The target is transcription elongation factor GreA.

Target sequence: MSKQNDFYLTKEGLAELEAELKDLKENKRKEVAAALKEAKEFGDLSENTDWDDAKSRQLFIEGRISELENILKHAKVIEGVSGDIISVGSTVDVEIEDGKHTFQIVGSTEADPDQGKISDESPIGKALLGKKVGEHAEVEIPAGITTYKVVKIK

Starting minibinder sequence: SELERLIKLAIELETEFVKKFNKFEAKAKSKKDKELVKKIKKKYIYYMIRFYMSLDRKYVLRFIKFNKEMIKILN

Co-folded model of the target and the binder:
Amino acid sequence: MSKQNDFYLTKEGLAELEAELKDLKENKRKEVAAALKEAKEFGDLSENTDWDDAKSRQLFIEGRISELENILKHAKVIEGVSGDIISVGSTVDVEIEDGKHTFQIVGSTEADPDQGKISDESPIGKALLGKKVGEHAEVEIPAGITTYKVVKIK
Amino acid sequence: SELERLIKLAIELETEFVKKFNKFEAKAKSKKDKELVKKIKKKYIYYMIRFYMSLDRKYVLRFIKFNKEMIKILN
């Protein structure tokens, strides 16, 4: 309760997350289950690349479903303010010392820095959550305070 | 866990790198040295962001490698 942050969303943001959850549950979950079944029928599971790929996708899908269910359970719709608040699922443009970067805030199982996907549990992800355009997130590191100025929430 | 130990190591190496880099930056007066400072800063930001975006093993190991290499160069 006191450790669970509320998630602030616009009406449009809420609808987008609900649509993603529906697609995951109704389509993607079934697709990966079929892929696992096919891989199991044709290979040695210990060295089966198709199995490993499908299993990784399954873990990703189930993790995202759990994440979205938590977000939606604790979501608060704020008209006119939450439209520019960073939340899990947000794609944001930030400016730092070396220029502009585009990040997407995702669950820890989906994080992939090389693709710009930031874990919501990471230092940078935590600092960005709840920020608005024009605000900045700060992360303390050995080099000092690193500042991420929020330029745009997509 | 091994990941927690690697994260701690990465931050220790980062701290050492930053100390050496700050000394080098403070002494950098030539155009060549200033260009090197700029290149190192850009590389550091690249690896540092990816490390702090996830703390995943792949990125922790890359950051460790980067910091070790920079410490050698700045010696």

All structures and binding effects described here are computed predictions; none has been measured.

## Variant 1: Y52H

Binder Tyr52, in helix 2, rests against the target's Pro123, Ile124 and Ile141, while its backbone hydrogen-bonds to Ser122 and Ile124. What does Y52H do?

Prediction: The modelled interaction gets much weaker, and no reliable binding pose emerges. The smaller, more polar histidine may suit this hydrophobic patch poorly. The starting design remains the reference, the best so far.

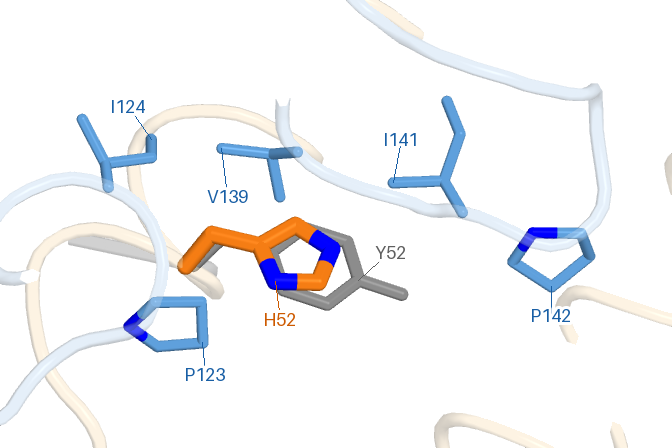
Y52H near target Pro123, Ile124 and Ile141, with the old side chain gray, the new one orange and target residues blue. The close-ups each come from a single predicted structure, whose polar contacts are dashed; the text goes by what most predictions agree on, which may be fewer bonds.

## Variant 2: V60T

Val60, in binder helix 3, makes no lasting contact with GreA. Does V60T matter?

Prediction: The predicted effect is positive, and this becomes the reference. Thr60 also stays off the target, but binder Lys43 gains a salt bridge to target Asp50, and binder Tyr46 touches and hydrogen-bonds to target Asp53. The benefit seems indirect, perhaps a shift in how the helices sit.

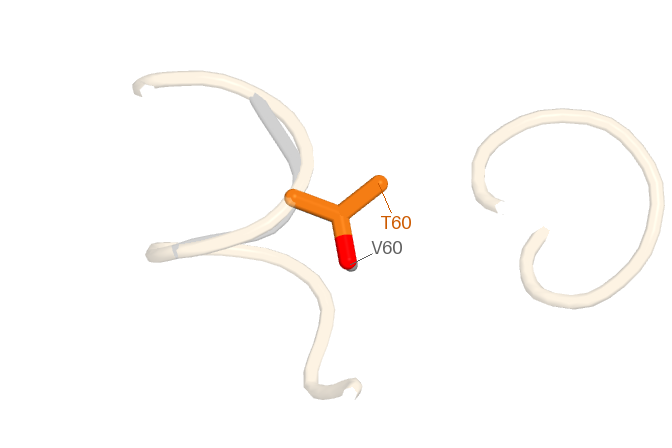
V60T, with the old binder laid onto the new pose and no target residue close enough to draw.

## Variant 3: Y52H

With Thr60 in place, binder Tyr52 still touches target Pro123, Ile124 and Ile141 and keeps its backbone bond to Ile124. How does Y52H fare here?

Prediction: Predicted affinity again falls sharply, with no dependable pose. Thr60 evidently cannot make up for the missing tyrosine.

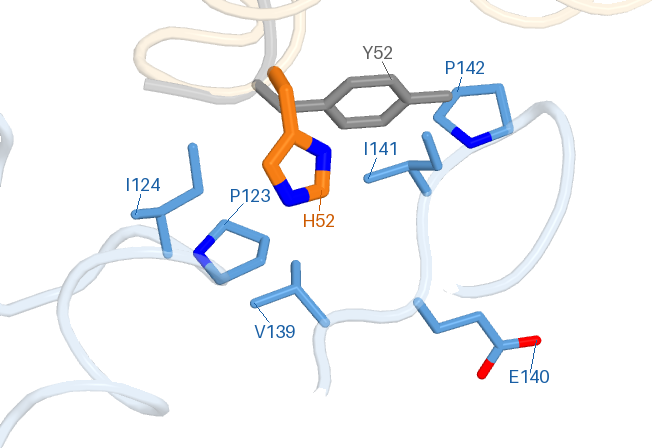
Y52H beside target Pro123, Ile124 and Ile141.

## Variant 4: Y46F

Tyr46, in binder helix 2, hydrogen-bonds to target Asp53 and leans on Asp53 and Arg57. What happens when Y46F removes its hydroxyl?

Prediction: This variant is expected to be a stronger binder and becomes the reference. Phe46 has no persistent target contact, binder Lys43 loses its salt bridge, and binder Tyr47 and Lys65 leave target Thr49. These losses do not explain the gain.

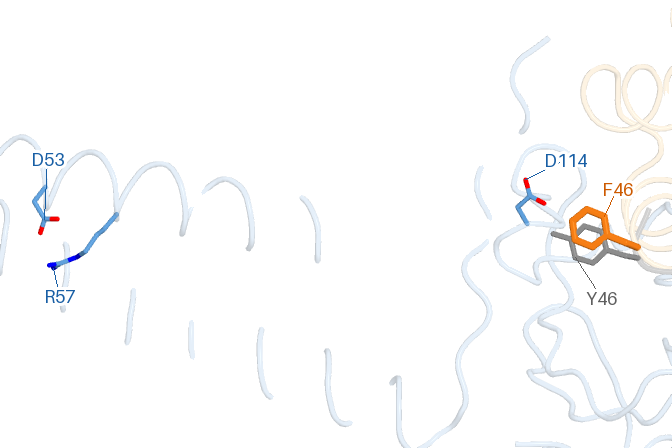
Y46F with target Asp53, Arg57 and Asp114.

## Variant 5: R50E

Arg50, in binder helix 2, touches target Pro113 and forms a salt bridge with Asp114. What follows from reversing its charge with R50E?

Prediction: The design is far less likely to bind, by the model, and cannot be placed with confidence. Glutamate probably repels the aspartate that arginine paired with.

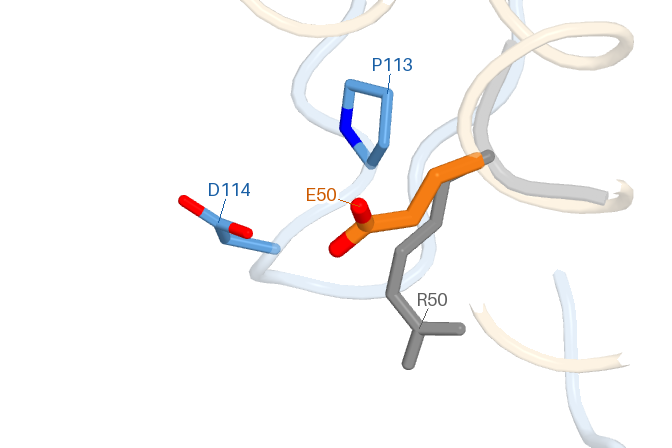
R50E next to target Pro113 and Asp114.

## Variant 6: L55I

Leu55, in the binder loop between helices 2 and 3, lies against target Pro123. Does L55I, a change of shape at equal size, make a difference?

Prediction: Predicted affinity falls. Ile55 only grazes target Glu121 and Ser122, which suggests that branching nearer the backbone keeps it from covering the proline.

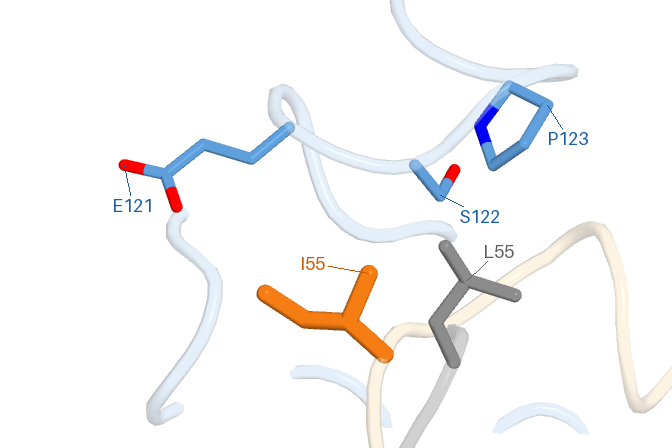
L55I with target Glu121, Ser122 and Pro123.

## Variant 7: Y59H

Tyr59, in binder helix 3, contacts target Pro113 and Asp114 and hydrogen-bonds to Asp112 and to both the side chain and backbone of Asp114. What comes of Y59H?

Prediction: The modelled interaction is about as strong as before, and the reference keeps tyrosine. His59 retains the Pro113 contact and a hydrogen bond to Asp114, so a polar ring may be enough.

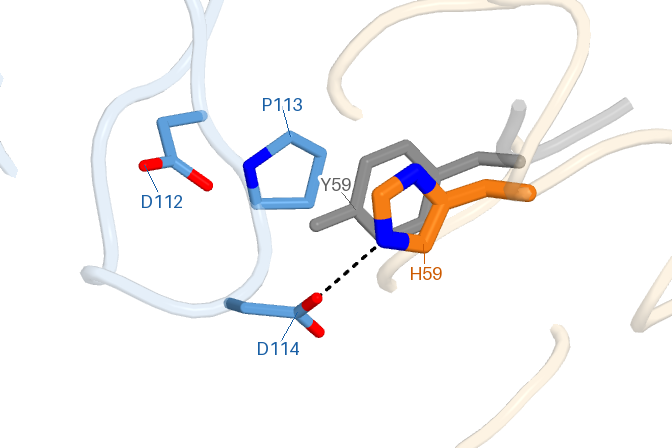
Y59H beside target Asp112, Pro113 and Asp114.

## Variant 8: Y52F

Binder Tyr52 sits against target Pro123, Ile124 and Ile141, with backbone bonds to Ser122 and Ile124. What if Y52F keeps the ring and drops the hydroxyl?

Prediction: The predicted effect is strongly negative, leaving no trustworthy pose. Since histidine also fares badly, both ring size and hydroxyl may matter, although the contacts reveal no partner for that hydroxyl.

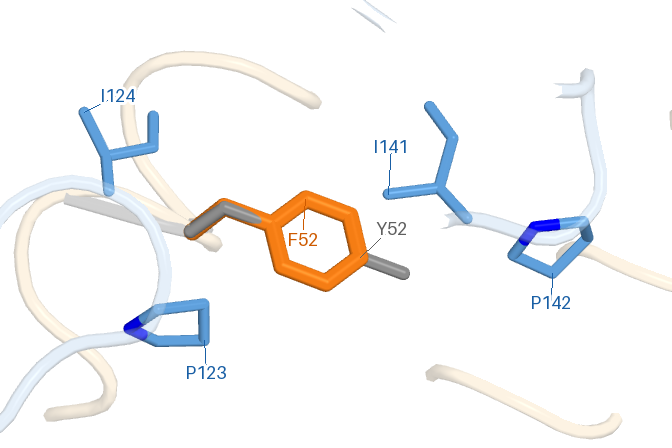
Y52F laid onto the earlier design's pose, near target Pro123, Ile124 and Ile141.

## Variant 9: Y44L

Tyr44, in binder helix 2, touches target Ala143. How does the design respond to Y44L?

Prediction: It is expected to be a much weaker binder, and its placement on GreA becomes uncertain. Leucine may lack the reach or flat surface needed to meet Ala143 and support neighbouring binder residues.

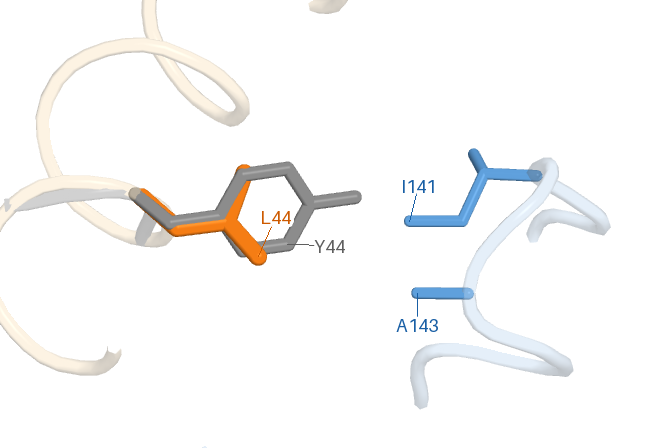
Y44L laid onto the earlier design's pose, with target Ile141 and Ala143.

## Variant 10: V18M

Val18, in binder helix 1, nestles against target Pro142 and Ala143. What does the longer side chain of V18M bring?

Prediction: Predicted affinity falls steeply. Met18 keeps the Ala143 contact but loses Pro142, so a long, flexible chain seems to fit less well than compact valine.

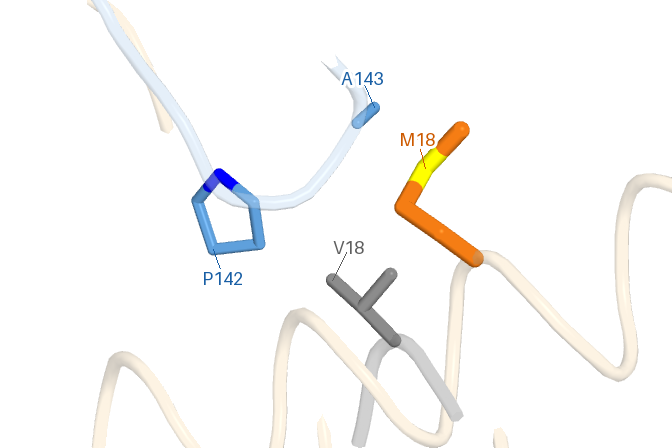
V18M beside target Pro142 and Ala143.

## Variant 11: R50L

Binder Arg50 pairs with target Asp114 and rests on Pro113. What happens with the uncharged side chain of R50L?

Prediction: The modelled interaction gets far weaker, without a convincing pose. Leucine and glutamate both remove the positive charge, so the salt bridge itself probably matters.

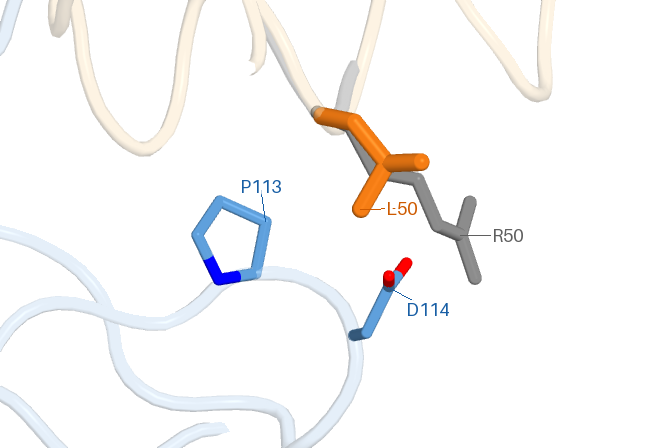
R50L laid onto the earlier design's pose, near target Pro113 and Asp114.

## Variant 12: T15I

In the reference, Thr15 of binder helix 1 touches target Pro142. Does the more hydrophobic T15I change anything?

Prediction: Predicted affinity is essentially unchanged, and the mutation is not carried forward. Ile15 touches the same proline, suggesting that either branched side chain serves.

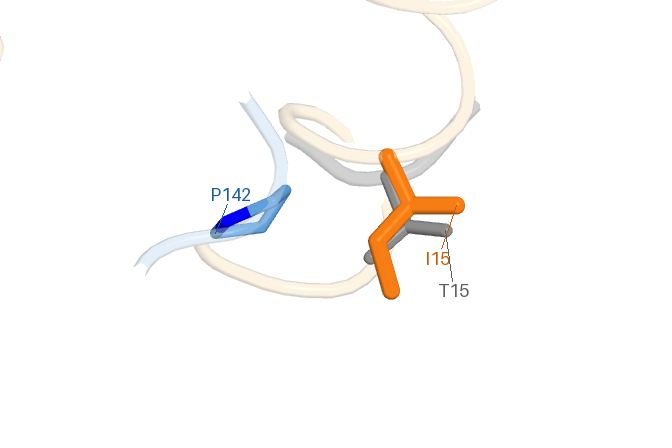
T15I next to target Pro142.

## Variant 13: Y59D

Binder Tyr59 lies over target Pro113 and hydrogen-bonds to Asp112 and Asp114. Where does Y59D lead?

Prediction: By the model, this variant is much less likely to bind. Asp59 merely brushes Pro113, and the hydrogen bonds disappear. It is probably too short, and repelled by the target's aspartates.

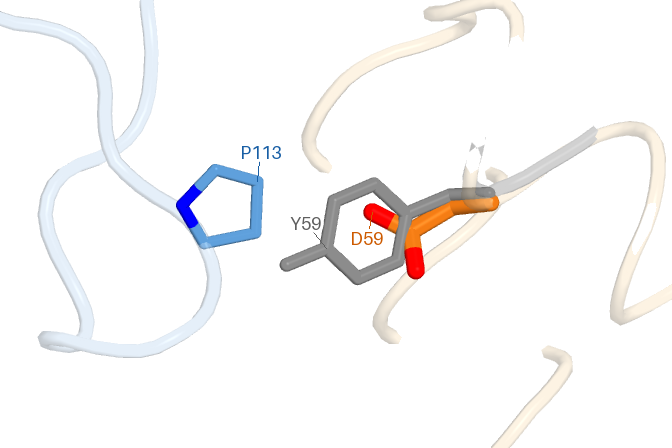
Y59D near target Pro113, with the old binder laid onto the new pose.

## Variant 14: S54Y

Ser54 ends binder helix 2 and touches target Pro113. What is the effect of adding a large ring with S54Y?

Prediction: The predicted effect is heavily negative, and no credible pose is found. The binder likely approaches the target loop too closely here to leave room for tyrosine.

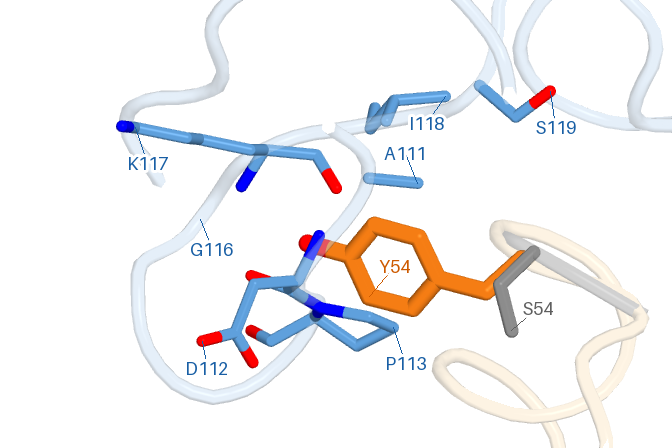
S54Y laid onto the earlier design's pose, among target residues including Ala111, Pro113, Gly116 and Ser119.

## Variant 15: V18A

Binder Val18 contacts target Pro142 and Ala143. What does trimming it with V18A do?

Prediction: The modelled interaction gets weaker. Ala18 hardly reaches either residue, although binder Ile45 gains a contact with target Glu97. Taken with the larger penalty for methionine, this suggests a preference for medium size.

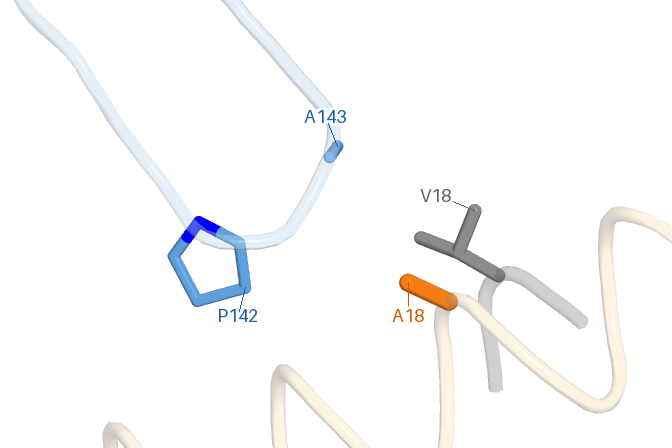
V18A with target Pro142 and Ala143.

## Variant 16: R62F

Arg62, in binder helix 3, forms a salt bridge with target Asp114. How does R62F compare?

Prediction: A far weaker binder is expected. Phe62 makes no stable target contact, binder Arg50 loses its bridge to Asp114, and binder Tyr59 loses its bonds to target Asp112 and the Asp114 backbone. Arg62 may help organize this whole polar network.

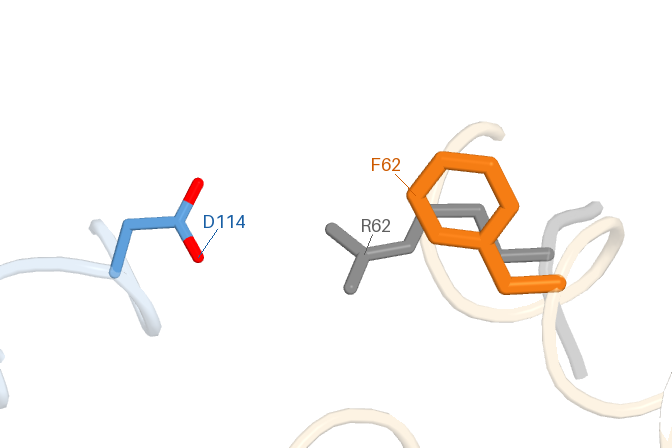
R62F near target Asp114.

## Variant 17: Y59R

Binder Tyr59 covers target Pro113 and hydrogen-bonds to the flanking Asp112 and Asp114. What if Y59R offers them a positive charge?

Prediction: Predicted affinity falls a long way, even though Arg59 touches Pro113 and bridges to Asp114, and binder Ile49 picks up target His101. Tyrosine and histidine both outperform arginine and aspartate, so a hydrogen-bonding ring appears to count for more than charge.

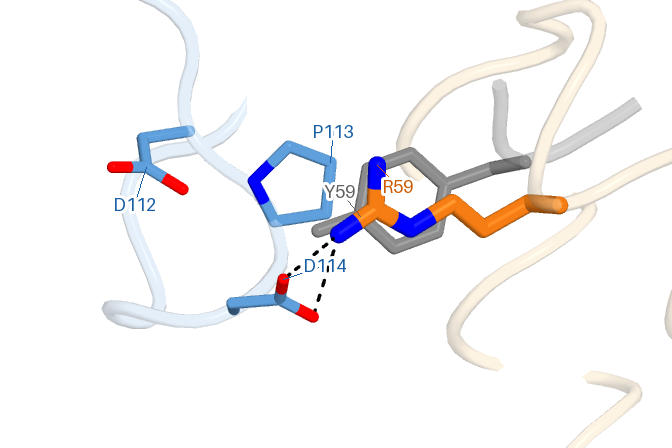
Y59R beside target Asp112, Pro113 and Asp114.

## Variant 18: I49P

Ile49, in binder helix 2, rests against target Ile96. What results from placing proline there with I49P?

Prediction: Predicted affinity rises, making this the reference. Pro49 only skims target Ile124 and Tyr148, but binder Met53 now contacts both while leaving target Gly116. Binder Lys58 loses its salt bridge to target Asp114. Proline usually strains a helix, yet here a local adjustment may seat Met53 better.

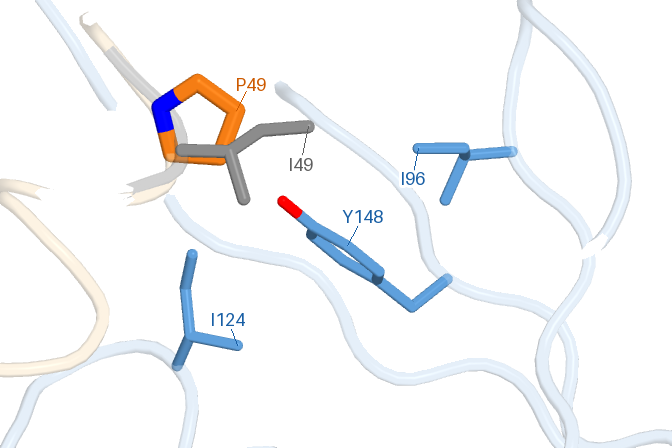
I49P with target Ile96, Ile124 and Tyr148.

## What GreA asks of a binder

The best design overall carries Y46F+I49P+V60T and is expected to be a much stronger binder than the starting design.

Final sequence: SELERLIKLAIELETEFVKKFNKFEAKAKSKKDKELVKKIKKKYIFYMPRFYMSLDRKYTLRFIKFNKEMIKILN

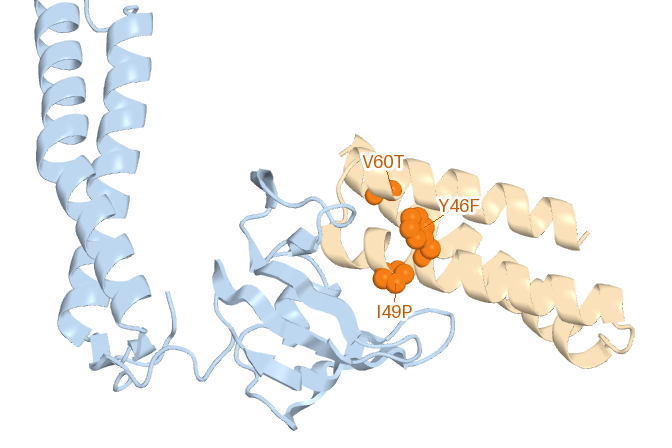
The final complex, with GreA pale blue, the binder pale orange and the side chains of Y46F+I49P+V60T as orange spheres.

At the target's acidic loop, Asp112 to Asp114, the predictions favor arginines at binder positions 50 and 62, tyrosine or histidine at 59, and a small residue such as serine at 54.

On the neighbouring hydrophobic surface, they favor binder Tyr52 against target Pro123, Ile124 and Ile141, and binder Leu55 on Pro123. Binder Met53, never varied, contacts target Phe103, Pro113, Ile118, Ile124 and Tyr148, and its backbone bonds to Ser119 and Ser122. At target Pro142 and Ala143, the preferred binder residues are compact Val18 and aromatic Tyr44, while position 15 accepts threonine or isoleucine.

The predictions argue against removing either arginine, putting aspartate or arginine at 59, adding bulk at 54, resizing Val18, or making even conservative swaps at 52 and 55. All the predicted gains come from residues that end up with little or no target contact, which favors preserving the central contacts and exploring the positions around them.